Client: The target is a 4'-phosphopantetheinyl transferase domain-containing protein from Saccharomycetales, and the binder is a nanobody. What is the site like?

Target sequence: MTNHIILGIGTDLIRLSRFTKIIQKNGLSSNYISKFSKRILNEKFELIKFDNFKQKNDINMCSKILTSSWSSKEALFKTLDLKDQKLFNFNQWYKINDINGKPIINNLDYIQSYPNEQFLLTLSDDGDYLTSIVLRIKKV

Starting nanobody: QLQLVESGGGLVQAGGSLRLSCTASGSTIAMGWFRQGPGKEREFVAYINYKGGKKYYADSVKGRFTISRDNAKNTLYLQMNSLKSEDTAVYYCAALPENSPDDLVWGKGTRVTVSS

This is the structural model for those sequences.
Amino acid sequence: MTNHIILGIGTDLIRLSRFTKIIQKNGLSSNYISKFSKRILNEKFELIKFDNFKQKNDINMCSKILTSSWSSKEALFKTLDLKDQKLFNFNQWYKINDINGKPIINNLDYIQSYPNEQFLLTLSDDGDYLTSIVLRIKKV
Amino acid sequence: QLQLVESGGGLVQAGGSLRLSCTASGSTIAMGWFRQGPGKEREFVAYINYKGGKKYYADSVKGRFTISRDNAKNTLYLQMNSLKSEDTAVYYCAALPENSPDDLVWGKGTRVTVSS
Repeated sequence: MTNHIILGIGTDLIRLSRFTKIIQKNGLSSNYISKFSKRILNEKFELIKFDNFKQKNDINMCSKILTSSWSSKEALFKTLDLKDQKLFNFNQWYKINDINGKPIINNLDYIQSYPNEQFLLTLSDDGDYLTSIVLRIKKV
Repeated sequence: QLQLVESGGGLVQAGGSLRLSCTASGSTIAMGWFRQGPGKEREFVAYINYKGGKKYYADSVKGRFTISRDNAKNTLYLQMNSLKSEDTAVYYCAALPENSPDDLVWGKGTRVTVSS
């Protein structure tokens, strides 16, 4: 029997149009969007997907990738202790879904330092709104 | 819908070798391997981009495992040498589809057991 304790909960509510407007204002192929996406998105699991849709000039998909990644990481950030919040870099965290299609959020360096911790993530969207909820738990 | 089919798992003695394969039913922009050992969370093993250019390895497998991809066959390979008991796990193929908004798509996994 495995026991868990809850160390934190975080949520974020955001509009998809916020990132659409940023992309439209600067241009999808601009240096600004290139630097902006690299700051937010994980190189291995998120940025390669963004760049693929960028090459196809798919503003809507690029916006959706940025929005979901940003929102889940904002919710995650709110679960962390102060010392880990100070070390926080968006692009060190990645959001993927597991074999059952459930979203997960992780950072290889963080889990190496805290091997008994885990993050539970869920997202929901309706129209222009997207929300993320993250639960930080520890196996005891 | 993109589908991934792994093969090549089995029982092997410590110090031995195995080669895993994963065939994708459609175009991908990246493919990789994850594994889940007994009582452990699923962990990253190796990753390769669309054209087989950039490869990443977990520290625990560097120098022993080699990832490669045959783009013409949409097939990902993992050559596993100098296998250790710690490598015992279910190995999952994962891919990012080229023409879909979906995150990683997963295979069903192939079991590797390393006996001492």

Consultant: It centres on target E43 to K56, a lysine-rich loop and helix with hydrophobic F45 and I48, and on a strand around target I96 and N97. All structures and binding effects here are computed, not measured. Numbering runs sequentially along each chain, not by an antibody scheme. Each step makes swaps in the template, the best nanobody so far.

Client: Which binds more tightly, the Y56F variant or the template?

Consultant: Neither; they are predicted to be about equivalent. The hydrogen bond to target E43 goes, but the ring rests against target E43 and K44, suggesting the hydroxyl adds little.

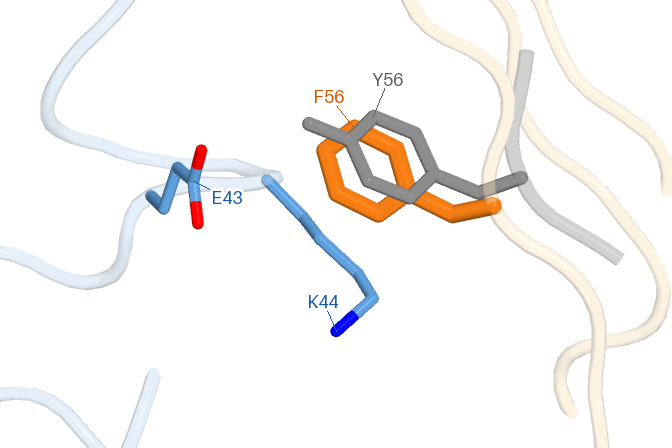
Y56F beside target E43 and K44, with the old side chain gray, the new one orange and target residues blue. In every panel, a dashed line is a polar contact in that particular model; only those that persist from model to model count as bonds in the text.

Client: Does L96I/N99D strengthen binding?

Consultant: No, predicted binding gets far weaker. In the template, L96 grazes target F45 and I48, and N99 hydrogen-bonds to target K56. The variant has no reliable modelled pose, and neither swap can be blamed alone.

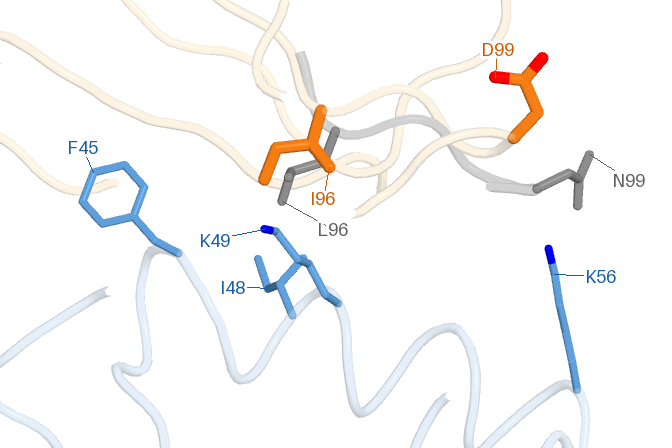
L96I/N99D with target F45, I48, K49 and K56.

Client: Is the nanobody a worse binder after Y56W?

Consultant: No, it is predicted to bind better and becomes the template. Tryptophan gives up the hydrogen bond and lies against target E43 and K44, as phenylalanine does. Its broader ring probably covers their side-chain carbons more fully.

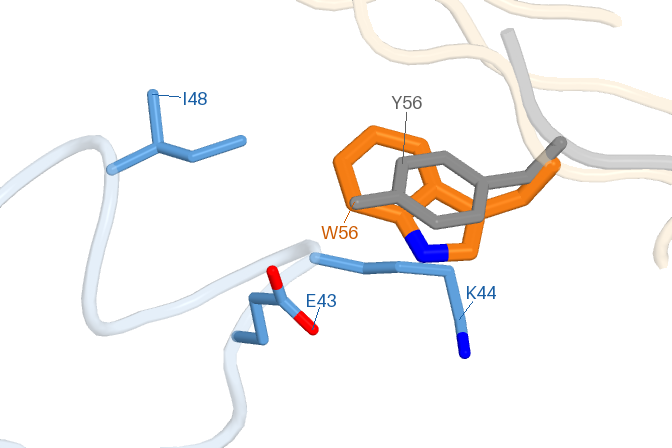
Y56W with target E43, K44 and I48.

Client: Relative to the template, is Y47E tighter or looser?

Consultant: Far looser, by prediction. Binder Y47 sits against target K44 and F45, while the variant cannot be placed with confidence. Glutamate might seem to suit a lysine, but this patch apparently needs an aromatic surface.

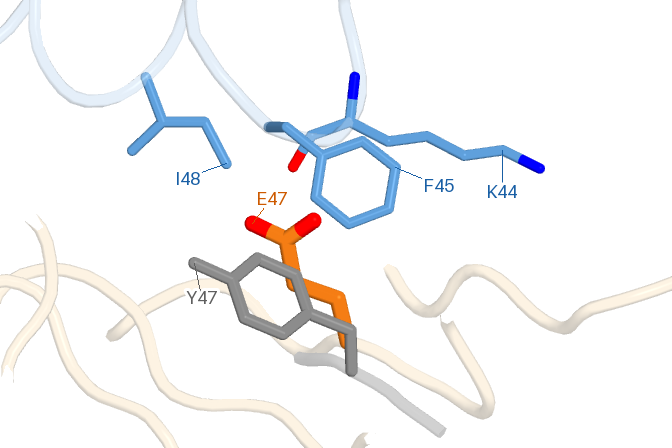
Y47E with target K44, F45 and I48.

Client: How does D102N change affinity?

Consultant: It is predicted to lower it sharply. Binder D102 hydrogen-bonds to target K49 through its backbone, which asparagine could also do, so that contact doesn't explain the drop. Losing negative charge near lysines may matter, but the variant's pose is uncertain.

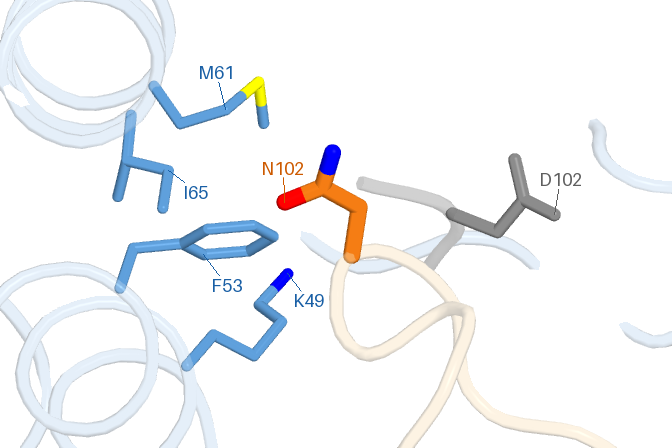
D102N with target K49, F53, M61 and I65.

Client: Is D103G bad news for binding?

Consultant: No, the prediction is good news, and the swap joins the template. Aspartate forms salt bridges with target K49 and K95 and leans on N97; glycine only brushes K49 and N97. Those losses don't explain a gain, though a smaller residue may let the loop settle more comfortably.

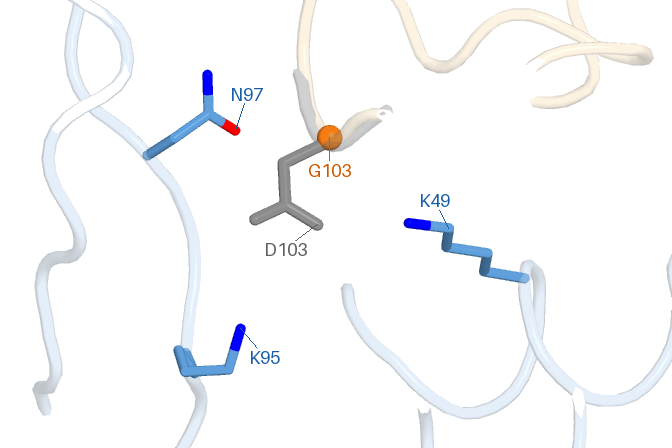
D103G with target K49, K95 and N97.

Client: Compare P101G/G103A with the template: which binds more tightly?

Consultant: Neither, in the predictions, so the template stays. Binder P101 contacts target M61 and bonds through its backbone to target K49, whereas glycine just skims target F53. Binder A103 remains at the fringe, near target N97. The pair is tolerated, though its effects could offset each other.

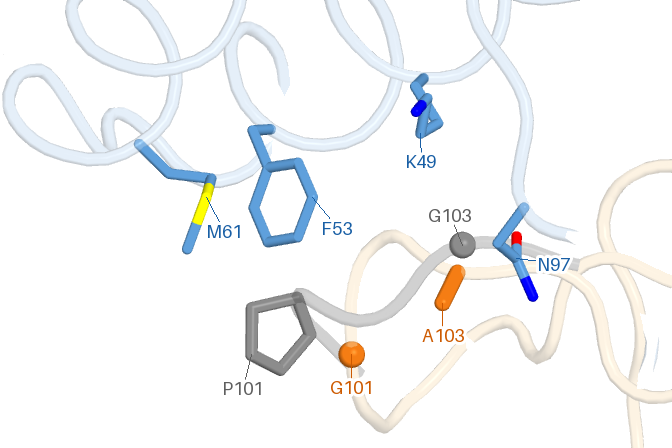
P101G/G103A with target K49, F53, M61 and N97.

Client: Does N99D alone strengthen binding?

Consultant: No, computed binding gets weaker. The hydrogen bond to target K56 becomes a salt bridge, and some contacts appear elsewhere, but binder E98 loses its backbone bond to K56 and binder F34 leaves target I96. The new charge pair may not repay those losses.

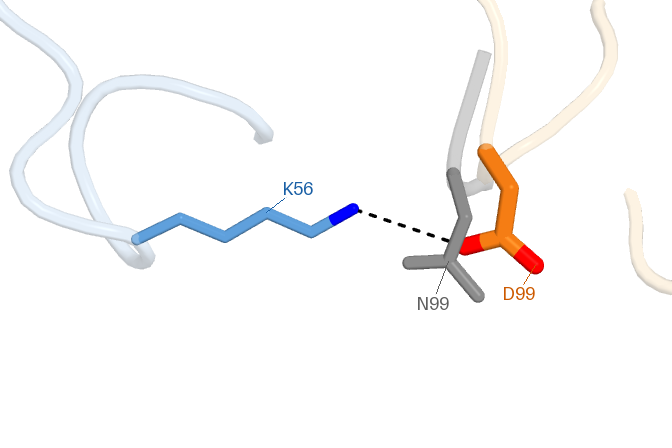
N99D with target K56.

Client: Is the nanobody worse after K54L/L104F?

Consultant: Yes, it is predicted to bind far worse. Binder K54's salt bridge to target E43 disappears, and leucine finds no stable partner. Binder F104 keeps the contact with target I96 and the backbone bond to N97, and also reaches target F45. The lost bridge or the bulkier ring could be responsible.

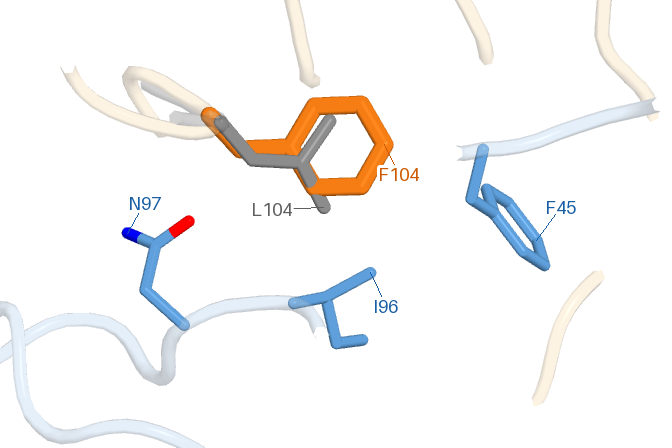
L104F with target F45, I96 and N97.

Client: Is W56Y tighter or looser than the template?

Consultant: Looser, as modelled. Tyrosine still meets target E43 and K44 and regains its hydrogen bond to E43, while binder K51 adds one to target Q55. Ring size again seems to count for more than hydrogen bonding here.

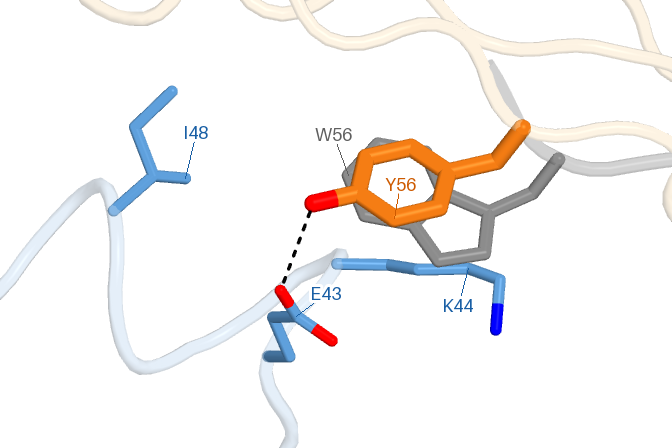
W56Y with target E43, K44 and I48.

Client: How does I29S/Y47W change affinity?

Consultant: It raises predicted affinity, and both swaps enter the template. Binder S29 keeps isoleucine's contact with target I48 and hydrogen-bonds to target N52 instead of simply touching it. Binder W47 still covers target K44 and F45 and adds a hydrogen bond to the K44 backbone. This step alone cannot divide the credit.

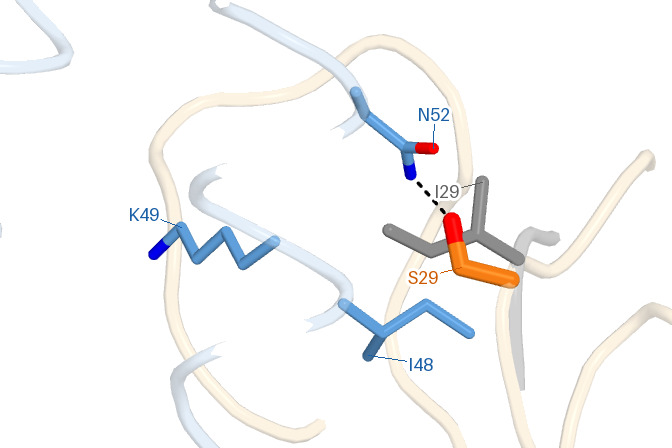
I29S with target I48, K49 and N52.

Client: Is A30R/S100T bad news?

Consultant: Yes, very bad news for predicted binding. Binder A30 lightly touches target I48, and binder S100 grazes target K49 and F53; the variant has no dependable pose. A long, positive arginine may fit poorly near target lysines, but threonine could also contribute.

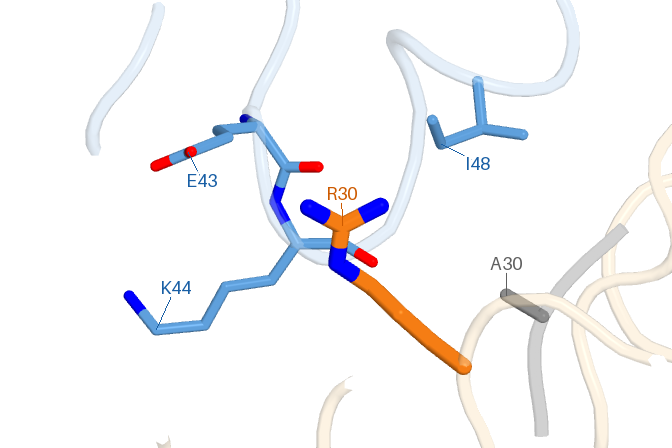
A30R with target E43, K44 and I48.

Client: Which holds the target more tightly, L104Q or the template?

Consultant: The template, by a wide predicted margin. Glutamine still touches target I96 but loses leucine's backbone bond to target N97, and binder F34 slips off I96. A polar side chain probably sits badly on this hydrophobic spot, unsettling the backbone.

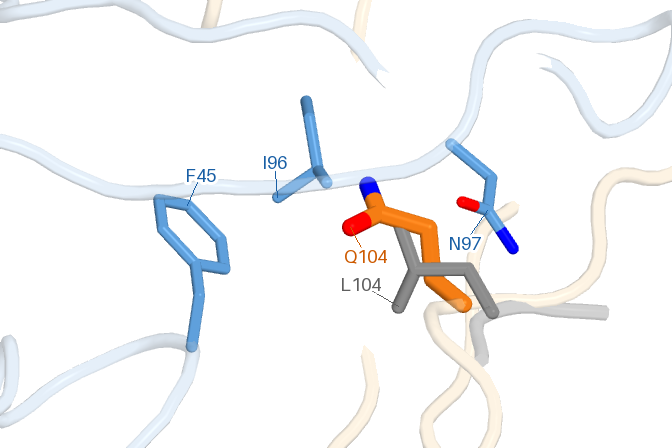
L104Q with target F45, I96 and N97.

Client: Does N99M/D102L strengthen binding?

Consultant: No, it is expected to weaken it. Methionine lies against target K56 without asparagine's hydrogen bond, while binder L102 keeps the backbone bond to target K49 but drops the charge. Either loss of polarity could matter beside these lysines.

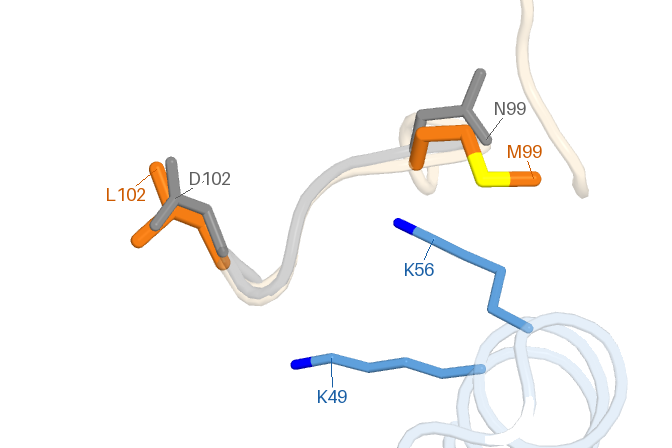
N99M/D102L with target K49 and K56.

Client: Is the nanobody a worse binder after W47Y?

Consultant: Yes, far worse in the predictions. Tyrosine still contacts target K44 and F45, but the bond to the K44 backbone goes and the nanobody shifts. Binder S29, F34 and K54 lose their packing against target I48, I96 and E43, respectively. Since S29 is retained, this isolates tryptophan's value in this template, probably as an anchor for the pose.

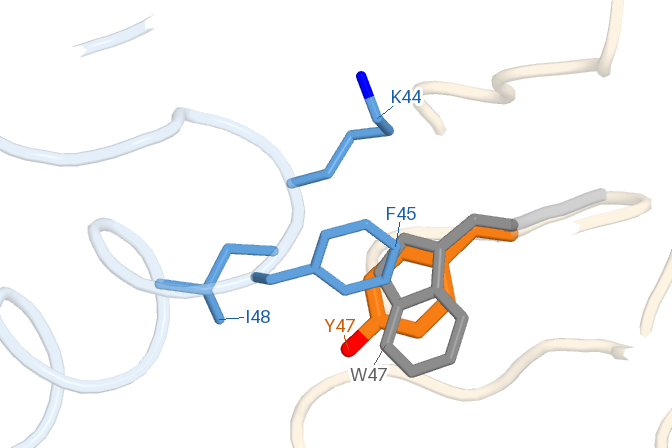
W47Y with target K44, F45 and I48.

Client: Which design is best overall?

Consultant: The one carrying I29S/Y47W/Y56W/D103G. It is predicted to bind far better than the start, with a confidently modelled interface.

Its sequence: QLQLVESGGGLVQAGGSLRLSCTASGSTSAMGWFRQGPGKEREFVAWINYKGGKKWYADSVKGRFTISRDNAKNTLYLQMNSLKSEDTAVYYCAALPENSPDGLVWGKGTRVTVSS

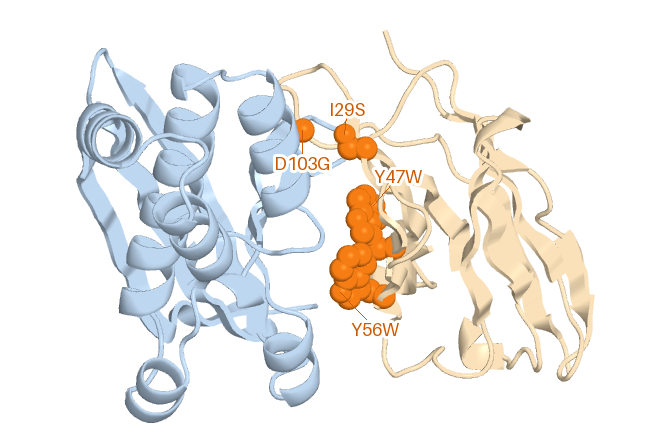
The whole final complex, with the target pale blue, the binder pale orange and side chains that differ from the start as orange spheres.

Client: What does this target want from a binder?

Consultant: The predictions favor tryptophans at binder positions 47 and 56, spread over target E43, K44 and F45. They favor leucine at 104, against target I96, with binder L104 and W106 both hydrogen-bonding to target N97. Binder F34 and F44 add hydrophobic contact, though no swap tests them.

Around that core, they favor neutral N99 facing target K56, aspartate at 102 and a small residue at 103. Binder K54 pairs with target E43 and binder S29 with target N52, but neither position is tested alone.

They argue against glutamate at 47, glutamine at 104 and asparagine at 102, and against assuming that an acid aimed at a target lysine will help: at both 99 and 103, the variant without the salt bridge is predicted to bind better.